Residue Changes in a Minibinder Against a Bacterial PIN Domain

The target was a PIN domain-containing protein from Bacteria; many members of this family are nucleases. The site considered here poses a mixed chemical problem. Its helices offer nonpolar residues (L12, A19, L22, L26) interspersed with charged ones (K11, E14, E18, K25), while the neighbouring strands and loops add I2, I103, I123, Q121 and D124. A binder must therefore cover greasy surface without leaving charges badly matched. Every structure and every binding effect described below was computed, and none was measured at the bench.

Target sequence: MIILDSGGITKLAERSHEALALLKKLRELDSPLIVPTVVMVESLHGNSPKDANTLRFLRTCVVEEMLPATIATRAAELRRLSRHGSAVDAVVVAHAEPGGTVISTDRVDMARLADYARDVQVIDV

The starting design was a 75-residue minibinder that met this site mainly through its helices 1, 3 and 4. It served as the first current lead.

Starting design: MSIKELAKEVEESDPEDIAEILEKYAQSHKAEDWTINEKIIFLILLFKFLRLANKNGKHSKDGKFFYKMLYKVFK

The two are predicted to dock like this:
């Protein structure tokens, strides 16, 4: 499982020549990059022309529409153990558990949560 | 070495060493044997390489390396 936070989405959704070439290859793979809907709340301006690049990128992703109570409870535990207050970051890490990879731009804060998770790797871009 | 271990090595390396690390991995591991997730992680590491190269003054060889590796993974 490969899952994005809002920072990961921002970097991968850029309009650089290289980001567009990457996006084309991700579409050819039917990429299972996962985005929880709560991350979309952080990533979108909301019914704005500024969302165009992010929405184009999200079409190559799998949107995880469910936040089961078990994941929410685990996310709350990760927040308590790590003393990191971001509910969205904790949900991302809880979805990645076990064995998943989180793509982020804030490795330090995300890694604090991942340290208490089962086999979660963070890659910063 | 696994793709997860490759990502960790890239993280711990100076930007100027990342291209060699990625190339050695692609030479010693057949991309046709990679899972979809492994291919995606390698692509993300290539993208990270180029972002870091751009911040340090992009050279034409960095772009050539990016596309060389991109096509190698998907050929």
């Amino acid at each position: 499982m490969i899952i994005l936070d809002s920072g990961g989405i921002t970097k991968l959704a850029e309009r650089s020549h290289e980001a567009l070439a990457l996006l084309k290859k991700l579409r050819e793979l039917d990429s299972p990059l996962i985005v929880p809907t709560v991350v979309m709340v952080e990533s979108l301006h909301g019914n704005s022309p500024k969302d165009a690049n992010t929405l184009r990128f999200l079409r190559t992703c799998v949107v995880e529409e469910m936040l089961p109570a078990t994941i929410a409870t685990r996310a709350a535990e990760l927040r308590r153990l790590s003393r990191h207050g971001s509910a969205v970051d904790a949900v991302v890490v809880a979805h990645a558990e076990p064995g998943g990879t989180v793509i982020s731009t804030d490795r330090v804060d995300m890694a604090r949560l991942a340290d208490y998770a089962r086999d979660v790797q963070v890659i910063d871009v | 070495m696994s793709i997860k271990e490759l990502a960790k090595e890239v993280e711990e390396s100076d930007p100027e060493d990342i291209a060699e690390i990625l190339e050695k991995y692609a030479q010693s591991h057949k991309a046709e044997d990679w899972t979809i997730n492994e291919k995606i992680i390698f692509l993300i590491l290539l993208f990270k390489f180029l972002r870091l190269a751009n911040k340090n003054g992009k050279h034409s060889k960095d772009g050539k390396f990016f596309y060389k590796m991109l096509y190698k993974v998907f050929k």

1. The first variant carried I41K in helix 3 and Y71N in helix 4. In the starting design, I41 lay against the target's I2 and Y71 against its K25. The pair underperformed the current lead in silico, and neither change was kept. K41 formed a hydrogen bond with the target's Q121, but N71 made no lasting contact, and binder K4 lost its contacts with G99 and Q121. Exchanging a nonpolar side chain for a charged one beside I2 may have contributed.

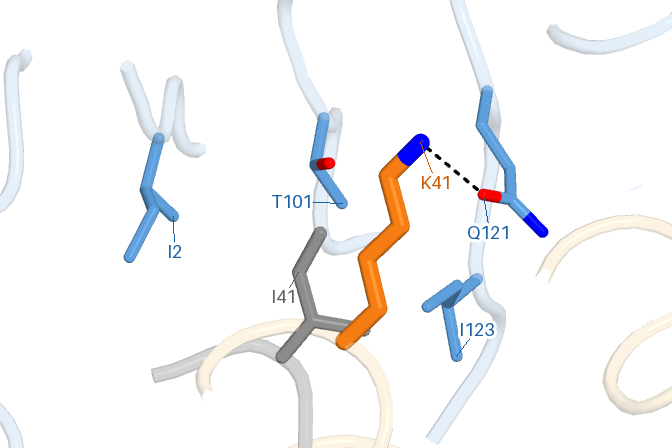
Close-up of I41K, with the old side chain in gray, the new one in orange and the target's I2, T101, Q121 and I123 in blue. Here and below, any dashes link polar atoms that lie close in one sampled model; the discussion ignores those that don't recur across predictions.

2. The next variant combined I36K in helix 3 with Y71E in helix 4. I36 had made only marginal contact with the target's L29 and P32, and Y71 still rested on K25. Predicted binding was improved, so both changes entered the current lead. The K36 side chain hydrogen-bonded to the backbone of L29 and D30, whereas E71 found no lasting partner. Binder K4 again lost its contacts with G99 and Q121. The new polar contacts of K36 probably helped, though the two changes were not tested apart.

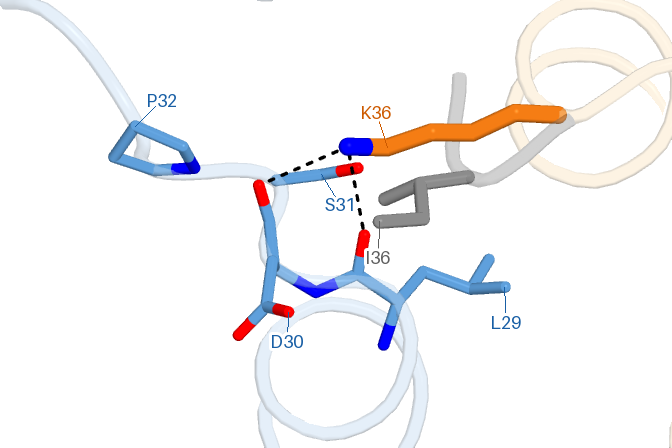
Close-up of I36K beside the target's L29, D30, S31 and P32.

3. I44E in helix 3 was paired with F74N in helix 4. I44 had sat against the target's I103 and I123, and F74 against K25 and L29. The modelled interface deteriorated greatly, and the current lead stood. The model could not place this variant with confidence, so no new contacts can be read from it. A negative charge facing two isoleucines is a plausible cause, but F74N may have contributed.

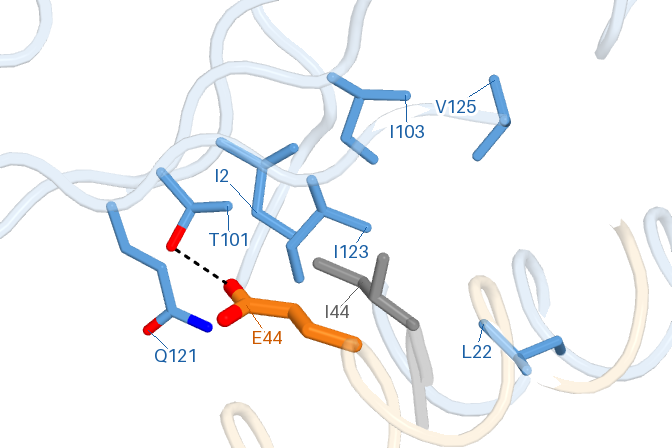
Close-up of I44E with the target's I2, L22, T101, I103, Q121, I123 and V125.

4. Two helix 3 changes followed, L43M and K48A. L43 had touched the target's L22, K25 and L26; K48 had formed a salt bridge with D124 and a hydrogen bond to that residue's backbone. Together the changes were expected to reduce affinity, and the current lead was retained. M43 kept only K25, and A48 met V125 instead of pairing with D124. Alanine has no charge to offer D124, which may account for part of the loss.

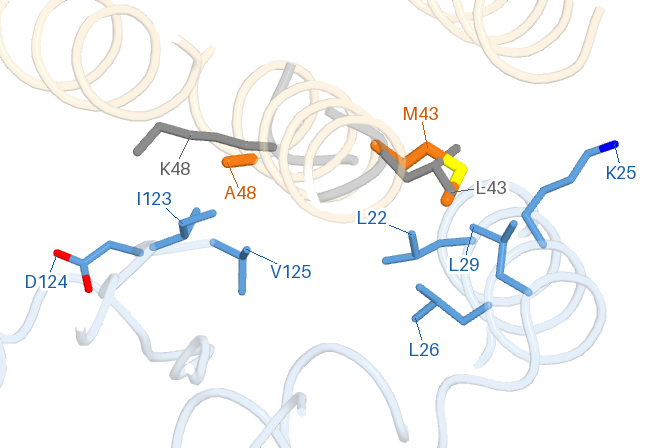
Close-up of L43M and K48A with the target's L22, K25, L26, L29, I123, D124 and V125.

5. This variant held E11R in helix 1, with I41V and L43F in helix 3. E11 had lain against the target's R107, I41 had only grazed T101, Q121 and I123, and L43 had covered L22, K25 and L26. It underperformed in silico, leaving the current lead unchanged. R11 stayed beside R107, V41 contacted Q121, and F43 reached K25 and L29 but gave up L22 and L26. Two positive charges facing each other at R11 and R107 would be unfavorable, although three changes were made at once.

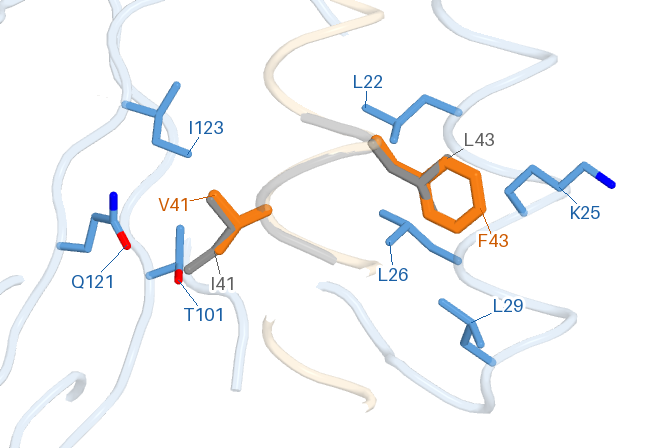
Close-up of L43F and I41V with the target's L22, K25, L26, L29, T101, Q121 and I123.

6. A7H in helix 1, R51Y in helix 3 and Y67Q in helix 4 were introduced together. A7 had grazed the target's Q121 and Y67 its H17, while R51 had paired with E14 and also touched K11, E18 and V125. Predicted binding was reduced, and none of the three was kept. H7 gained hydrogen bonds to Q121 and to the backbone of V122, and Y51 gained one to K11 but lost E14; Q67 made no lasting contact. The contacts alone do not explain why these gains failed to help.

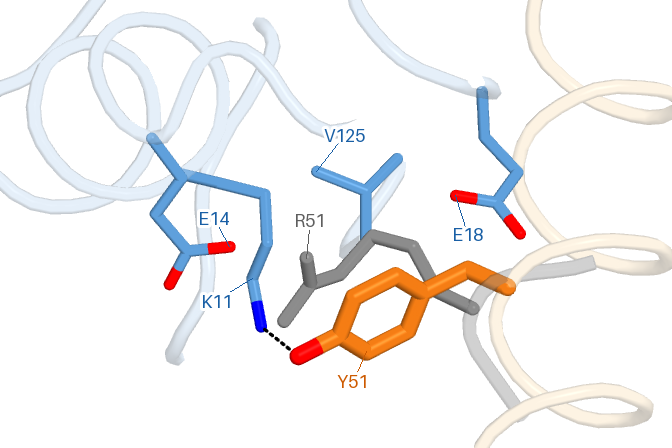
Close-up of R51Y with the target's K11, E14, E18 and V125.

7. L45M in helix 3 was combined with F74W in helix 4. L45 had rested on the target's I123, and F74 on K25 and L29. The modelled interface deteriorated, so the current lead was kept. W74 preserved both of its contacts and added a hydrogen bond to E28, while M45 only brushed I123. The weaker nonpolar contact at I123 is therefore one possible reason.

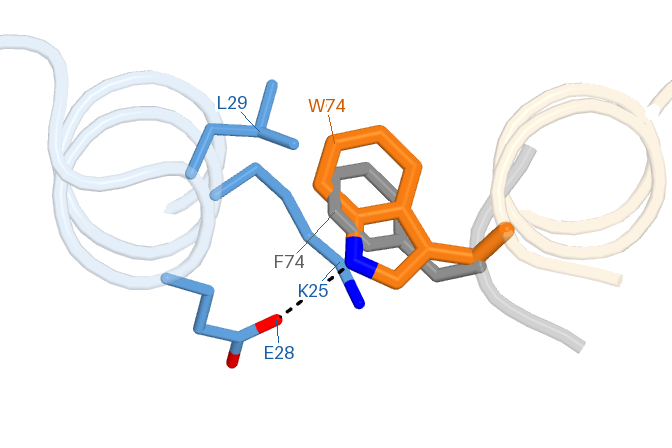
Close-up of F74W with the target's K25, E28 and L29.

8. Here A7S, R51W and F74Q were made together. A7 had grazed the target's Q121, R51 had held its salt bridge with E14, and F74 had lain on K25 and L29. Predicted binding was essentially unchanged, and the current lead stayed as it was. S7 and Q74 made only slight contacts, and W51 touched K11 but lost E14. Elsewhere, binder K58 gained a salt bridge with E18, while N54 lost its hydrogen bond to that residue. Such gains and losses may have offset one another.

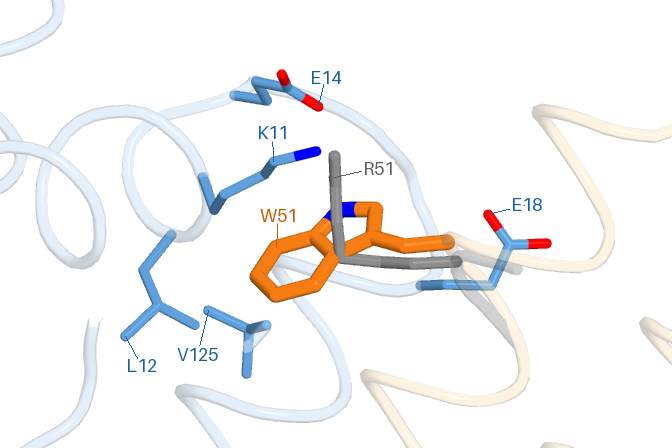
Close-up of R51W with the target's K11, L12, E14, E18 and V125.

9. Three helix 3 changes came next: I41S, R51N and N54A. I41 had made slight contacts with the target's T101, Q121 and I123, R51 had paired with E14, and N54 had hydrogen-bonded to E18. The variant was expected to reduce affinity and was set aside. S41 formed a hydrogen bond with Q121, but N51 and A54 kept only light contacts. Uncharged N51 could not replace the salt bridge, yet the preceding variant had also lost the links to E14 and E18 without a predicted penalty, so the cause remains open.

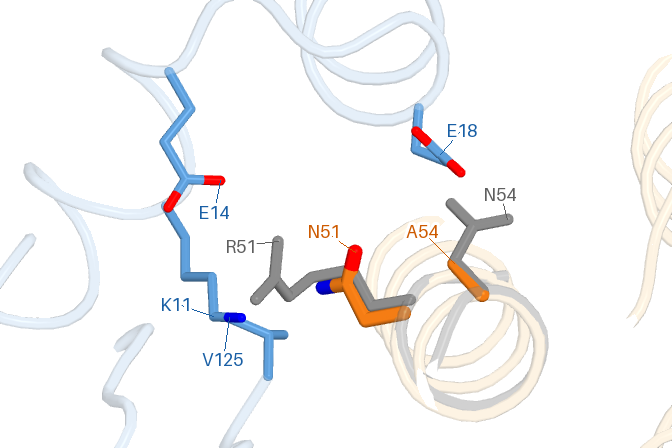
Close-up of R51N and N54A with the target's K11, E14, E18 and V125.

10. L45F, F47L and K48R altered neighbouring parts of helix 3. L45 had touched the target's I123, F47 had spanned L12, E18, A19, L22 and V125, and K48 had paired with D124. The combination underperformed the current lead, which was retained. F45 kept I123, but L47 reached only L22 and V125, and R48 touched D124 without the former salt bridge or hydrogen bond. Leucine's smaller size probably cost some coverage at position 47.

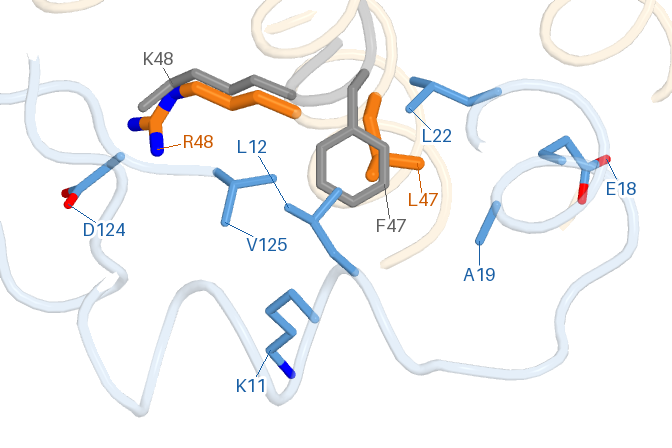
Close-up of F47L and K48R with the target's K11, L12, E18, A19, L22, D124 and V125.

11. K36S was joined to L43F, both in helix 3. K36 had hydrogen-bonded to the backbone of the target's L29 and D30, and L43 had covered L22, K25 and L26. Predicted binding was reduced, and K36 and L43 remained in the current lead. S36 touched S31 but lost both hydrogen bonds, while F43 kept only L22. Serine is shorter than lysine and uncharged, which may explain the lost bonds; the share owed to F43 is unknown.

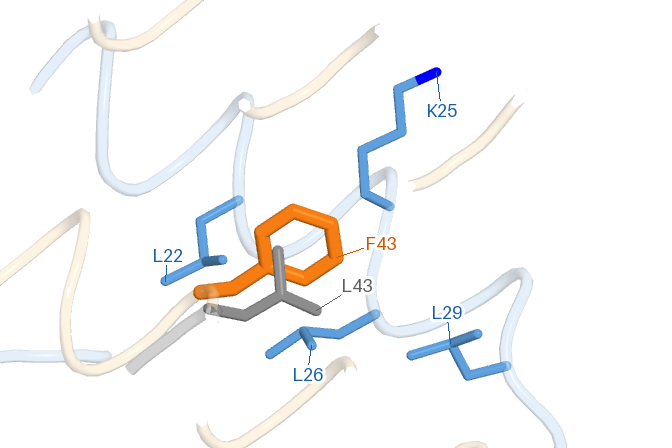
Close-up of L43F with the target's L22, K25, L26 and L29.

12. L50A in helix 3 was made with G63R in helix 4. L50 had lain against the target's E18, and G63 had touched nothing on the target. The modelled interface improved, and both changes were carried forward. A50 still met E18, and R63 came lightly into contact with H17 and E18, although N54 lost its hydrogen bond to E18. A positive charge near E18 is a reasonable explanation, but the contribution of A50 was not isolated.

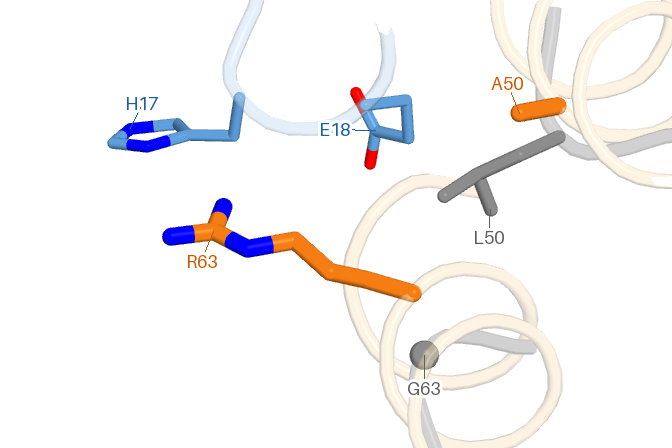
Close-up of L50A and G63R with the target's H17 and E18.

13. On the updated current lead, E11D was combined with L43H and F47N. E11 had formed a salt bridge with the target's R107, L43 had touched L22 and K25, and F47 had covered L12, E18, A19, L22 and V125. The variant underperformed by a wide margin in silico and was not kept. Its pose was too uncertain for contacts to be assigned. Replacing a large aromatic with small, polar asparagine over a largely nonpolar patch is a likely contributor.

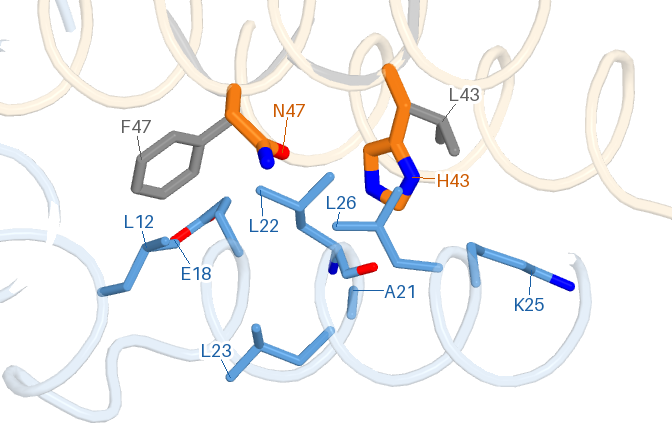
F47N and L43H laid onto the earlier design's pose, with the target's L12, E18, A21, L22, L23, K25 and L26.

14. I44G in helix 3 accompanied F66R in helix 4. I44 had rested on the target's I103 and I123, and F66 on E18 and A21. Affinity was expected to be strongly reduced, so the current lead was unchanged. G44 made only faint contacts with I123, D124 and V125, while R66 gained a salt bridge with E18. Glycine has no side chain to cover the isoleucines, and the new charge pair evidently did not make up the predicted loss.

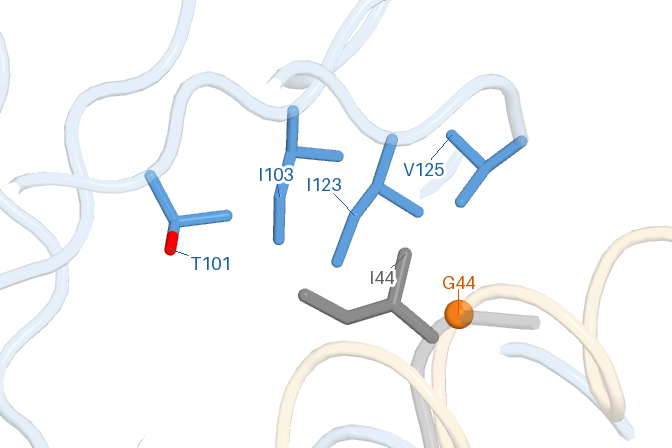
Close-up of I44G with the target's T101, I103, I123 and V125.

15. A7S and L45E were tried together. A7 had grazed the target's Q121, and L45 had lain against I123. The modelled interface deteriorated severely, and neither change was retained. Neither new side chain kept a lasting contact, and binder K4 and K48 lost their salt bridges with D119 and D124. A negative charge beside nonpolar I123 is the likelier problem, since A7S had earlier formed part of a variant with no predicted loss.

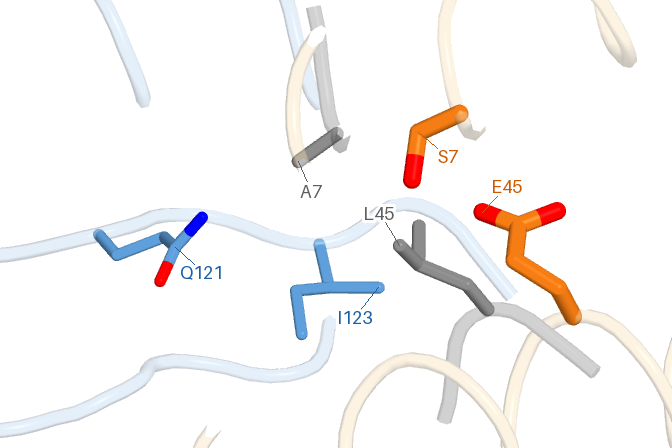
Close-up of L45E and A7S with the target's Q121 and I123.

16. L45M returned, this time with F66W. L45 had touched the target's I123, and F66 its E18 and A21. Predicted binding was reduced by a large step, leaving the current lead in place. Yet M45 kept I123, W66 kept both E18 and A21, and N54 regained its hydrogen bond to E18. The contacts offer no explanation for so large a drop.

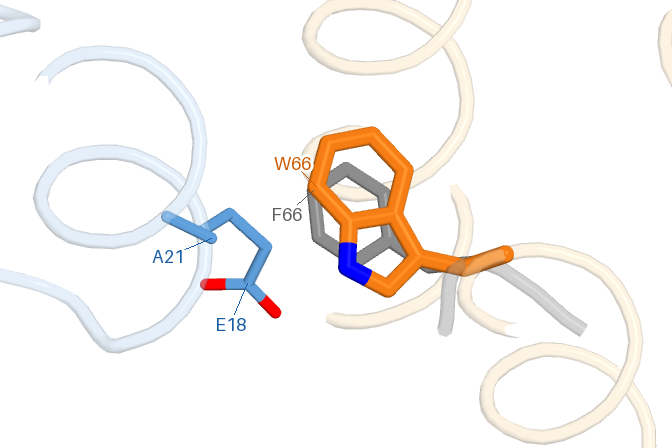
Close-up of F66W with the target's E18 and A21.

17. E11D in helix 1 and K36R in helix 3 each preserved the sign of the charge. E11 had paired with the target's R107, and K36 had hydrogen-bonded to the backbone of L29 and D30. The predicted effect was about neutral, so E11 and K36 stayed. D11 kept its salt bridge but also sat near D124, a residue of like charge; R36 kept both backbone bonds and added one to S31. Retaining the charges probably explains the similar result.

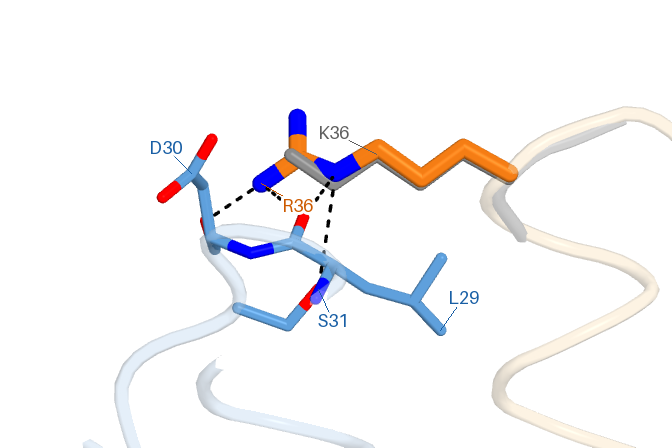
Close-up of K36R with the target's L29, D30 and S31.

18. A7I, F66Y and F74M were introduced together. A7 had grazed the target's Q121, F66 had touched E18 and A21, and F74 had lain on K25. The variant outperformed the current lead in silico, and all three changes were carried forward. I7 settled against Q121 and I123, Y66 hydrogen-bonded to the backbone of E18, and M74 touched both K25 and L29. The larger nonpolar side chain at position 7 may have helped beside I123, but the three effects cannot be separated.

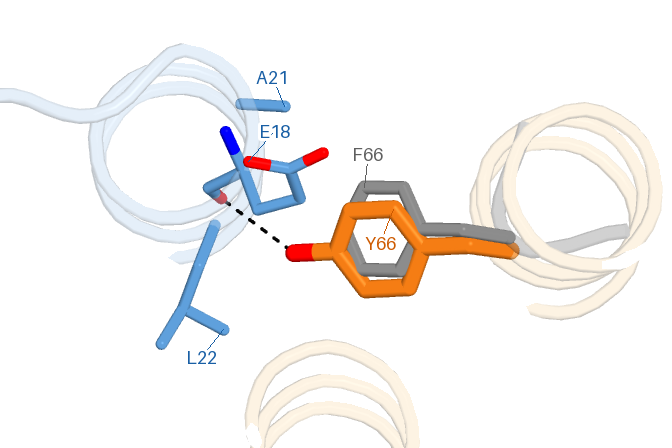
Close-up of F66Y with the target's E18, A21 and L22.

The overall best design was therefore this variant, which carried A7I, I36K, L50A, G63R, F66Y, Y71E and F74M relative to the start. It was predicted to bind far better than the starting design.

Final design: MSIKELIKEVEESDPEDIAEILEKYAQSHKAEDWTKNEKIIFLILLFKFARLANKNGKHSKDRKFYYKMLEKVMK

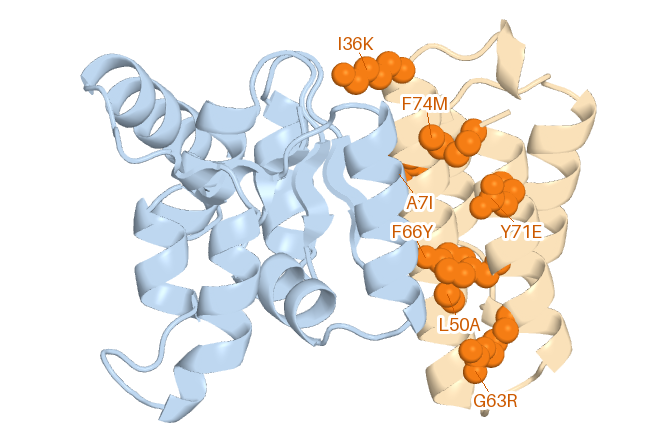
The whole final complex, with the target in pale blue, the binder in pale orange and the side chains that differ from the start as orange spheres.

The predictions favor a binder whose helix 3 presents a nonpolar ridge to this target. I44 faces I103 and I123, L45 faces I123, and F47 spans L12, A19 and L22 along with E18 and V125. No replacement tried at these positions, or at I41 and L43, gave a better result, although each was tested alongside other changes. Charge at 44 or 45, glycine at 44 and asparagine at 47 all appeared in variants with large predicted losses and are best avoided.

Around that ridge, charge should be matched to the target. A long, positive side chain at 36 suits the backbone of L29 and D30, and lysine at 48 suits D124. In the final model, R63 pairs with E18 and E71 with K25. Position 11 tolerated aspartate in place of glutamate, but arginine facing R107 appeared in a weaker variant. R51 pairs with E14, though one variant without that pairing was predicted to be no worse.

At the edges, the predictions favor isoleucine at 7, tyrosine at 66 and methionine at 74, as a set whose members were never separated. Tryptophan and arginine at 66 both accompanied large losses, despite keeping or gaining contact with E18. An added hydrogen bond or salt bridge is therefore a poor guide on its own; here, the predictions favor preserving the nonpolar core first and then matching the charges around it.